Tuning a nanobody against Bacillus thioredoxin

The starting design is a 120-residue nanobody (VHH) that finds no reliable position on its target, a Bacillus thioredoxin, when the two are modelled together. All structures here are computed, and the verdicts on binding come from those models rather than from measurements.

Target sequence: MIEVSSKEHFHDNIEEGVVLVDVYAPWCNPCKMIAPTLNELEESFQNVKFLKVNADDLPEVAGDLGVMSLPTVLTFVEGEPVDRMVGFLPPETYREQLNKVVNKRTK

Starting nanobody: QVQLQESGGGLVQAGGSLRLSCAASGSIGSIIAMGWYRQAPGKQRELVAAISSDGDTDYANSVKGRFTISRDNAANTVYLQMNSLKPEDTAVYYCNVYLQENPFYIALYWGQGTQVTVSS

This is the structural model for those sequences.
Amino acid sequence: MIEVSSKEHFHDNIEEGVVLVDVYAPWCNPCKMIAPTLNELEESFQNVKFLKVNADDLPEVAGDLGVMSLPTVLTFVEGEPVDRMVGFLPPETYREQLNKVVNKRTK
Amino acid sequence: QVQLQESGGGLVQAGGSLRLSCAASGSIGSIIAMGWYRQAPGKQRELVAAISSDGDTDYANSVKGRFTISRDNAANTVYLQMNSLKPEDTAVYYCNVYLQENPFYIALYWGQGTQVTVSS
């Protein structure tokens, strides 16, 4: 996963293709609980870019995205937000939603 | 719904002190952390100080030894005592709160901010 370093770095990395964004904080236990699932998805979806945004370091990015809860997983297609998953969800839910996003892009 | 109200900002001369307060109200669940962030003109918002429900504190290096965060759990209020203020401390100061409303996510709430201006 790519750790986002600035607001500019974030915007540069969401403009093309399918991008999954994990908005998290280091102290957030539900955020830690989804990390293995996201790592497995990264291995399975090599056509998807995976970004991490630390809401403590980049509160402006989290705020611009309207993130009010952690973790929040967002998906972008060609720079447009297309999906938002809030909180710790069953692992299969993340896979199913990412599959839907990838399939919509190919249509 | 949770609402945060900052107070205590203002204009102060360099070397002076201010005490910021932030009171959380509304449907308050378990507060796991409260903190202060600041944003100077043209800069990104940065952490100033945070305090966990267990009393653990974290400070930005630029404020260590000058600023002290504390909390009043009964009042759901966090304080920032700012001593030996410098012009570079000039910023809008934001309070935040992290609430665990259930085991599946942490809710994040922000205040509207209070201006601190330190004149030389």
């Amino acid at each position: 996963m790519i750790e986002v370093s600035s607001k500019e770095h974030f915007h540069d990395n969401i403009e093309e293709g399918v991008v999954l964004v994990d908005v998290y904080a280091p102290w957030c236990n539900p955020c830690k609980m989804i990390a293995p699932t996201l790592n497995e998805l990264e291995e399975s979806f090599q056509n998807v870019k995976f970004l991490k945004v630390n809401a403590d370091d980049l509160p402006e990015v989290a705020g611009d995205l309207g993130v009010m809860s952690l973790p929040t997983v967002l998906t972008f297609v060609e720079g447009e937000p297309v999906d938002r998953m809030v909180g710790f969800l069953p692992p299969e839910t993340y896979r199913e939603q990412l599959n839907k996003v990838v399939n919509k892009r190919t249509k | 719904q949770v609402q945060l109200q900052e107070s205590g900002g203002g204009l102060v001369q360099a070397g002076g002190s201010l005490r910021l307060s932030c009171a959380a109200s509304g449907s308050i669940g378990s507060i796991i952390a409260m903190g202060w962030y600041r944003q100077a003109p043209g800069k990104q918002r940065e952490l100033v100080a945070a305090i966990s429900s267990d009393g653990d504190t974290d400070y930005a290096n630029s404020v260590k030894g000058r600023f002290t965060i504390s909390r009043d759990n009964a009042a759901n209020t966090v304080y920032l005592q700012m001593n030996s203020l410098k012009p570079e401390d000039t910023a809008v100061y934001y309070c935040n709160v992290y609430l665990q409303e259930n085991p599946f996510y942490i809710a994040l709430y922000w205040g509207q901010g209070t201006q601190v201006t330190v004149s030389s």

Numbering runs sequentially along each chain, without an antibody scheme. Replacements are always in the nanobody, and each round is compared with the baseline, the best design up to that point.

Round 1 tries Ile32Val in CDR1, and predicted affinity is about the same. Valine is one carbon shorter and similarly hydrophobic. Neither version settles on the target, so there are no contacts to compare, and the starting design remains the baseline.

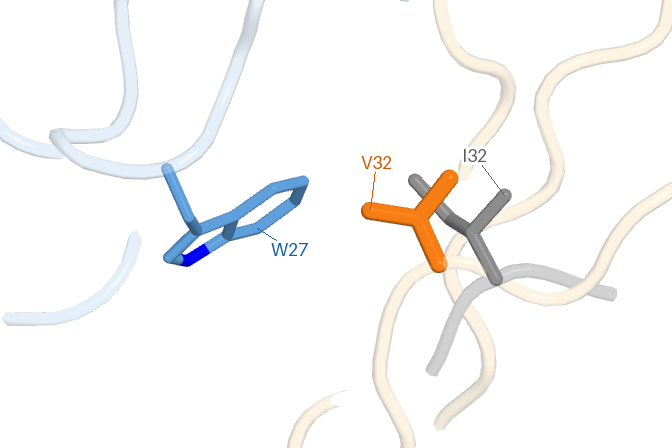
Ile32Val beside the target's Trp27, with the old side chain in gray, the new one in orange and target residues in blue. In every panel, a dashed line is a polar contact in that particular model; some don't hold up in repeat predictions, and the text doesn't count them.

Round 2 makes Tyr98Asn in CDR3, which lowers predicted affinity. A large aromatic ring gives way to a small polar amide, but with both designs lacking a dependable pose, no particular contact can be blamed. Tyr98 stays.

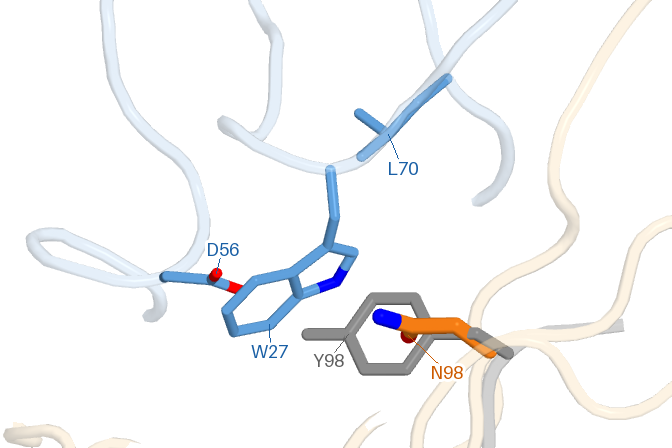
Tyr98Asn with the target's Trp27, Asp56 and Leu70.

Round 3 combines Asp58Lys in CDR2 with Phe104Tyr and Ile106Val in CDR3. Predicted affinity is higher, and the nanobody now takes up a defined position. Lys58 forms a salt bridge with the target's Asp57, where the old aspartate would presumably have been repelled. Tyr104 lies against the target's Phe88, and their backbones share a hydrogen bond. Val106 rests on the target's Cys28 and Pro30 and makes another backbone-to-backbone hydrogen bond, with Leu70. Each replacement could be helping, and their contributions cannot be separated. All three enter the baseline.

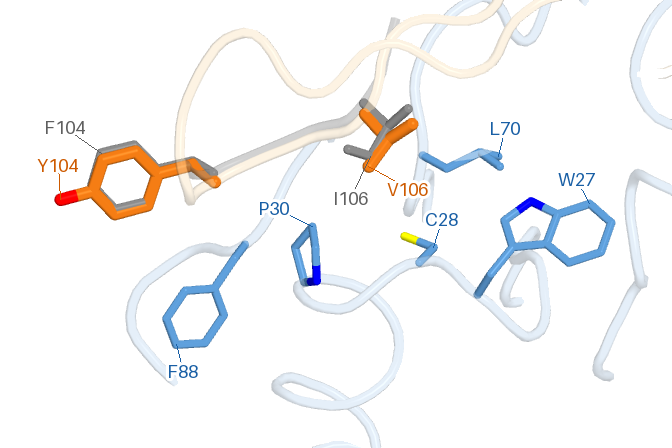
Ile106Val and Phe104Tyr with the target's Trp27, Cys28, Pro30, Leu70 and Phe88.

Round 4 brings together Gln100Ile, Tyr104Ile and Leu108Asp, all in CDR3. Predicted affinity is far lower, and the defined pose is lost. Gln100 only grazed the target's Pro30, whereas Tyr104 held on to Phe88 and Leu108 had a backbone hydrogen bond with the target's Met68. Losing the ring at 104, or putting a charge beside that methionine, might be responsible, but neither is tested alone. The set is discarded.

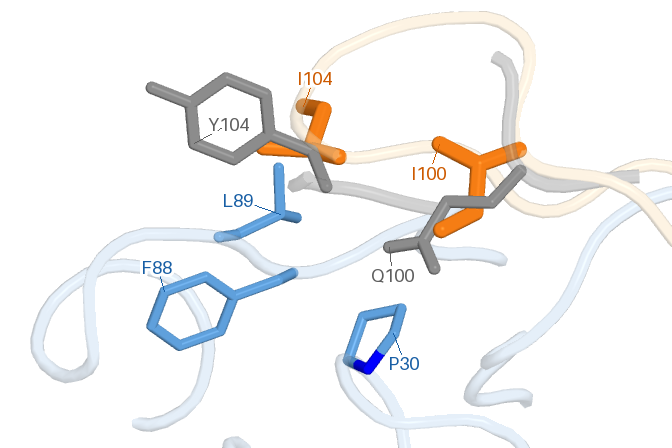
Tyr104Ile and Gln100Ile laid onto the earlier pose, with the target's Pro30, Phe88 and Leu89.

In round 5, Leu108Met leaves predicted affinity essentially unchanged. The flexible methionine keeps the backbone bond to the target's Met68 and adds packing against Val67, Met68 and Leu70. Elsewhere, the nanobody's Gln39 gains a hydrogen bond to the target's Glu60. The extra contacts bring no clear benefit, so leucine stays.

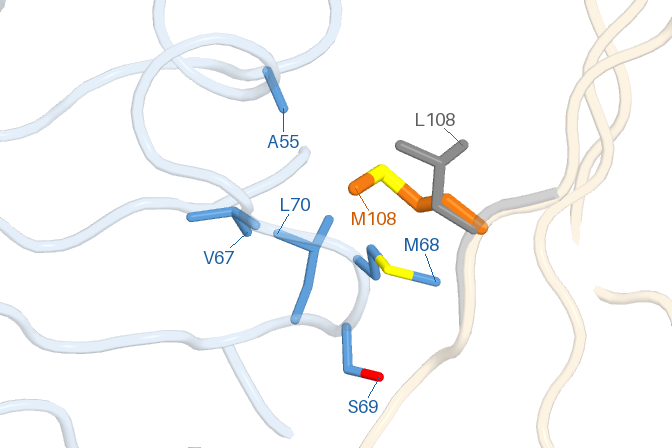
Leu108Met with the target's Val67, Met68, Ser69 and Leu70.

Round 6 enlarges three consecutive CDR3 residues through Val106Trp, Ala107Leu and Leu108Trp. The result is a much lower predicted affinity and no trustworthy pose. In the baseline, positions 106 and 108 make backbone bonds to the target's Leu70 and Met68, with Ala107 brushing Met68 and Ser69 between them. Such bonds need a close approach, which this much added bulk plausibly prevents. None of the three is kept.

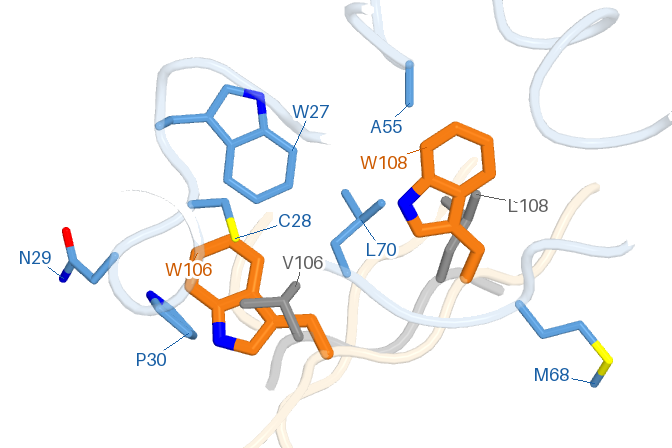
Val106Trp and Leu108Trp with the target's Trp27, Cys28, Pro30, Met68 and Leu70.

With Val106Thr alone in round 7, predicted affinity is lower, and the model can no longer place the nanobody with confidence. Threonine has nearly the shape of valine but carries a hydroxyl in place of one methyl group. Since valine lay against the target's Cys28 and Pro30, a likely explanation is that this nonpolar spot offers little in return for burying a hydroxyl. Val106 is retained.

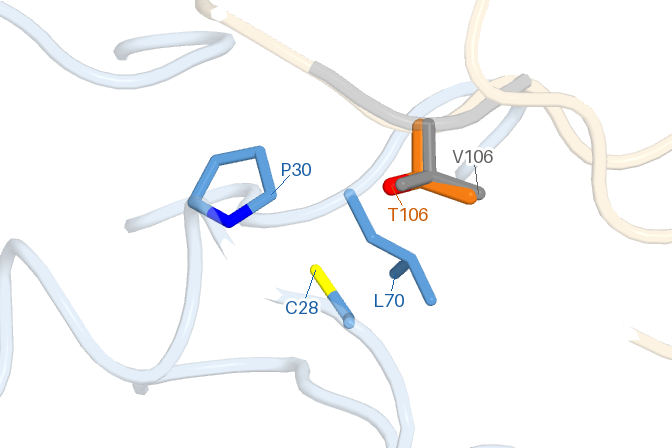
Val106Thr with the target's Cys28, Pro30 and Leu70.

Round 8 tests Ile32Thr, and predicted affinity hardly moves. Isoleucine packs against the target's Trp27, while the smaller, more polar threonine only skims it. That CDR1 contact seems to contribute little, and the baseline keeps isoleucine.

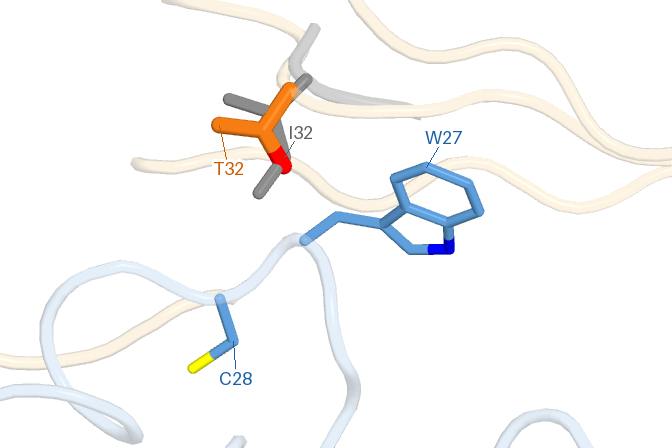
Ile32Thr with the target's Trp27 and Cys28.

Ser52Arg, in CDR2, gives a similar predicted affinity in round 9. Serine scarcely reaches the target's Trp27, and the long arginine lies against it. The cost of ordering so flexible a side chain may offset the added contact. It is not adopted.

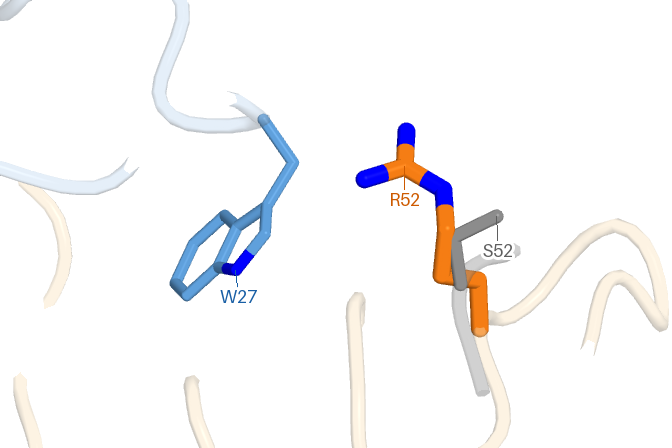
Ser52Arg with the target's Trp27.

Round 10 introduces Pro103Val in CDR3, with no real change in predicted affinity. Both residues make only glancing contact with the target's Pro30. The loop apparently does not depend on proline's rigidity here, and the baseline stands.

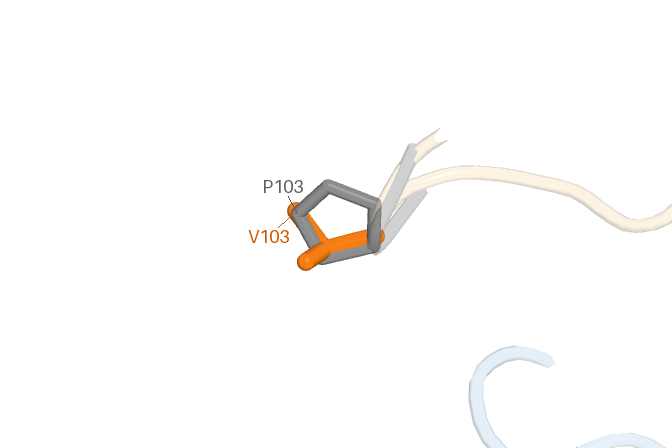
Pro103Val, with no target residue close enough to be drawn.

Round 11 makes Tyr98Ile, and predicted affinity comes out lower. The tyrosine spans the target's Ala25, Trp27, Asp56 and Leu70 and hydrogen-bonds to Asp56. Isoleucine keeps only the Trp27 contact. The nanobody's Val106 and Leu108 gain packing on the target's Leu70, and Leu108 on Met68 too, without making up the difference. Together with the asparagine in round 2, this suggests that the site wants the breadth of an aromatic ring. Tyr98 remains.

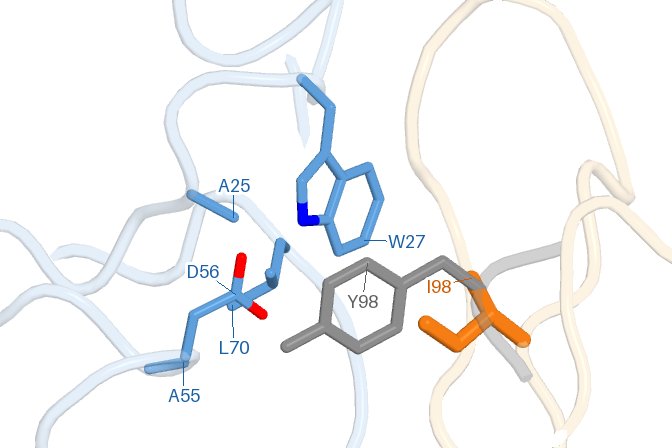
Tyr98Ile with the target's Ala25, Trp27, Asp56 and Leu70.

For Leu108Ser in round 12, predicted affinity is about level with the baseline. The backbone bond to the target's Met68 survives, as it does not require a large side chain. Nearby, Val106 shifts its packing from the target's Pro30 to Leu70, and Tyr98 loses its hydrogen bond to Asp56. That loss has no evident cost, which hints that the tyrosine's packing matters more than its hydroxyl. Leucine is left in place.

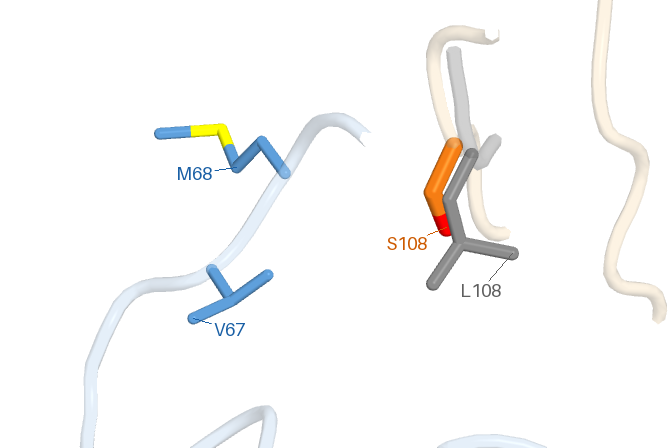
Leu108Ser with the target's Val67 and Met68.

Round 13 tries Gln100Thr, which makes little difference to predicted affinity. Glutamine's faint contact with the target's Pro30 disappears, and the shorter threonine finds no lasting partner. The position looks peripheral, and the replacement is set aside.

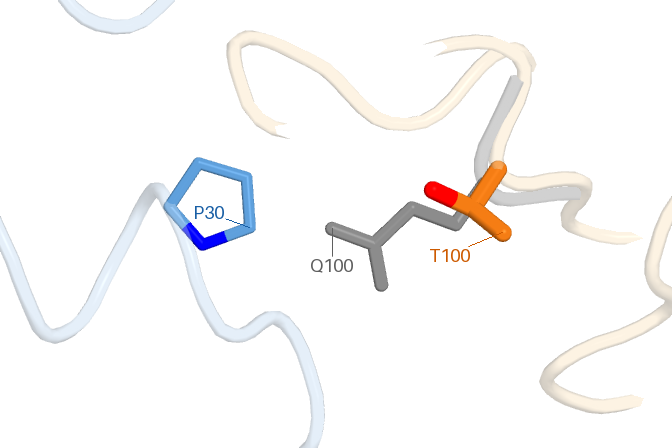
Gln100Thr with the target's Pro30.

Round 14 groups Lys58Phe, Tyr104Ile and Leu108Phe. Predicted affinity is much lower, with no reliable pose. Phenylalanine at 58 cannot form the salt bridge to the target's Asp57, isoleucine at 104 removes the ring that met Phe88, and position 108 gains bulk beside Met68. Tyr104Ile was also part of round 4, which makes it a suspect, though it has company both times. The baseline is unchanged.

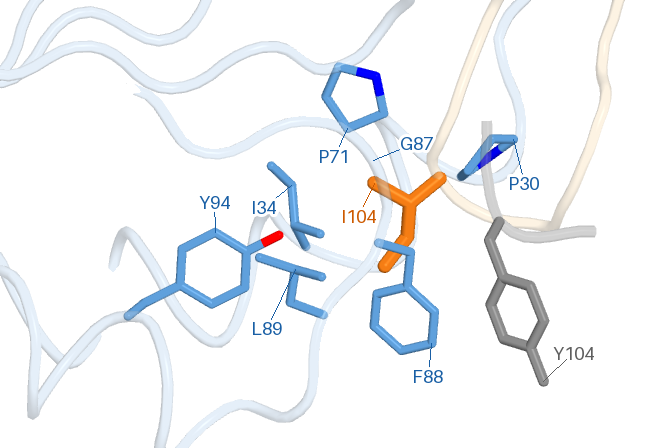
Tyr104Ile laid onto the earlier pose, with target residues including Pro30, Pro71, Gly87 and Phe88.

Round 15 puts Ala33Tyr into CDR1, and predicted affinity is higher. Alanine already touched the target's Trp27. Tyrosine keeps that contact with a much larger side chain and also hydrogen-bonds to Asp56, so it plausibly suits a spot where an aromatic ring and a carboxylate sit together. Tyr98 gives up its own bond to Asp56, Val106 trades the target's Pro30 for Leu70, and Leu108 now packs against Met68. Tyr33 joins the baseline.

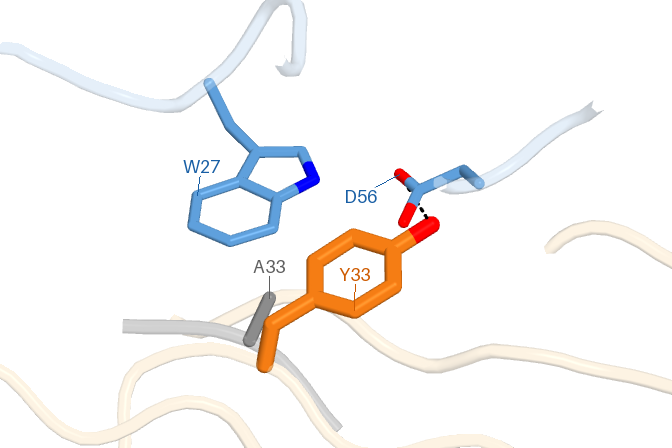
Ala33Tyr with the target's Trp27 and Asp56.

In round 16, Leu108Ile yields much the same predicted affinity. Isoleucine preserves both the backbone bond and the packing with the target's Met68, and reaches Leu70 as well. Val106 swings back from Leu70 to Pro30, and Tyr98 regains its bond to Asp56. As with methionine and serine at 108, contacts are reshuffled to no net effect, so leucine stays.

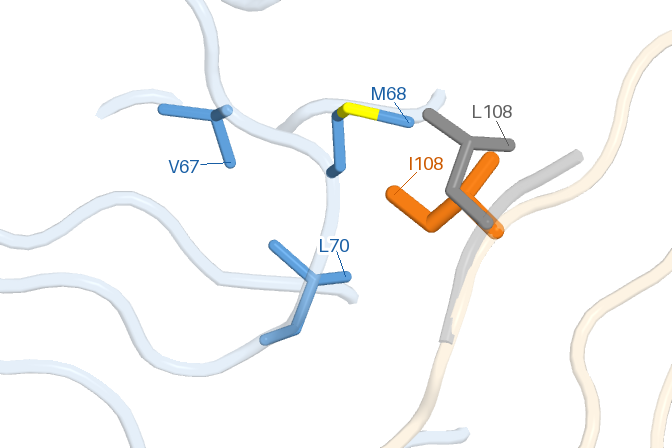
Leu108Ile with the target's Val67, Met68 and Leu70.

Round 17 makes Ser52Thr, which raises predicted affinity. Serine has no persistent target contact in this baseline, while threonine, with one more methyl group, packs against the target's Trp27. Arginine reached the same residue without benefit in round 9, so contact alone is not the explanation. A compact, branched side chain may fit at less cost, although the arginine was tested before Tyr33 arrived. Thr52 is carried forward.

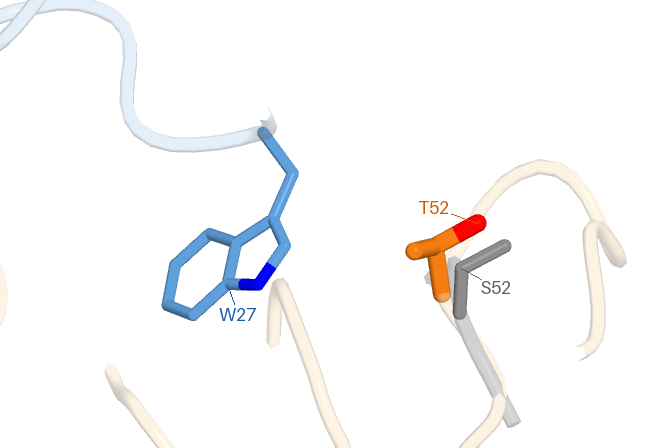
Ser52Thr with the target's Trp27.

With Glu101Tyr in CDR3, round 18 gives a higher predicted affinity. Neither residue makes a steady contact with the target, so the contacts do not explain the gain. Removing a negative charge near an acidic target, or changing the loop's preferred shape, are only possibilities. Tyr101 becomes part of the baseline.

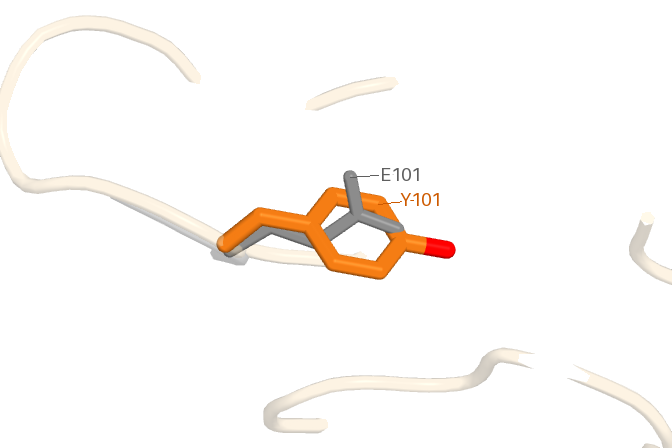
Glu101Tyr, with no target residue near enough to be drawn.

Round 19 combines Tyr33Ala, Tyr105Gly and Val106Ile, and predicted affinity is far lower, with the pose no longer defined. Tyr33 had been packing on the target's Trp27 and Asp56, and Val106 on Trp27 and Leu70, with its backbone bond to the latter. Tyr105 only lightly touched the target's Pro30, Ser69, Leu70 and Gly87, but glycine could loosen the loop. Earlier designs held a pose with Ala33, which points toward the CDR3 replacements without singling out either. All three are dropped.

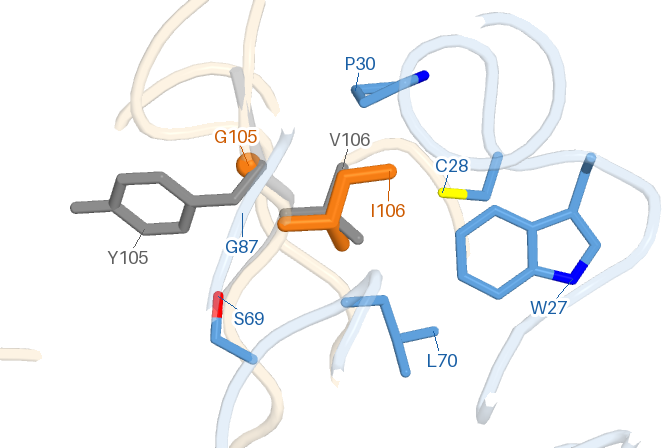
Val106Ile and Tyr105Gly with the target's Trp27, Cys28, Pro30, Ser69, Leu70 and Gly87.

The best design overall is the one from round 18, carrying Ala33Tyr, Ser52Thr, Asp58Lys, Glu101Tyr, Phe104Tyr and Ile106Val. Its predicted affinity is far higher than that of the start, and its interface is modelled with confidence.

Final nanobody: QVQLQESGGGLVQAGGSLRLSCAASGSIGSIIYMGWYRQAPGKQRELVAAITSDGDTKYANSVKGRFTISRDNAANTVYLQMNSLKPEDTAVYYCNVYLQYNPYYVALYWGQGTQVTVSS

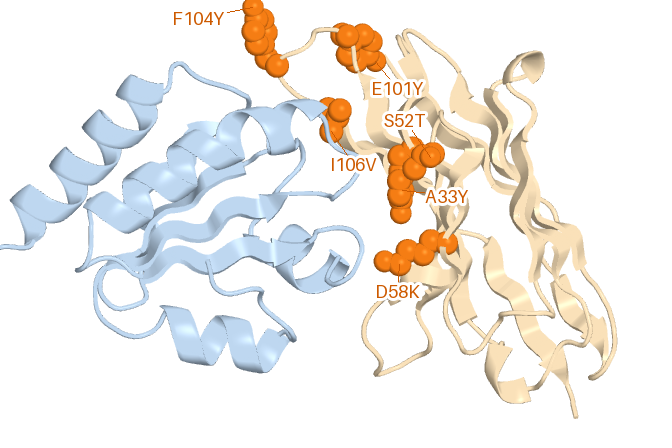
The whole final complex, with the target in pale blue, the nanobody in pale orange and the side chains that differ from the start as orange spheres.

On this target, the predictions favor surrounding Trp27, which is contacted by the nanobody's Ile32, Tyr33, Thr52, Tyr98 and Val106. Tyrosine is preferred at 33 and 98, compact threonine at 52, and the small, nonpolar valine at 106. They also favor a CDR3 lying close enough for positions 104, 106 and 108 to form backbone hydrogen bonds with the target's Phe88, Leu70 and Met68. A ring at 104 beside Phe88 and a lysine at 58 facing the target's Asp57 both look worth keeping, though neither was tested alone. The framework adds support, with Tyr37 bonding to the backbone of the target's Asp56 and packing on Pro59, and Gln44 resting against Glu60. Tyrosine is favored over glutamate at 101 for reasons that remain unclear.

Positions 32, 100, 103 and 108 tolerate modest replacements with no predicted gain. The models argue against shrinking Tyr98 or putting a polar group at 106. With less certainty, since these changes came only in combinations, they also discourage crowding positions 106 to 108 with bulky side chains, placing a negative charge at 108, or stripping the rings from 104 and 105.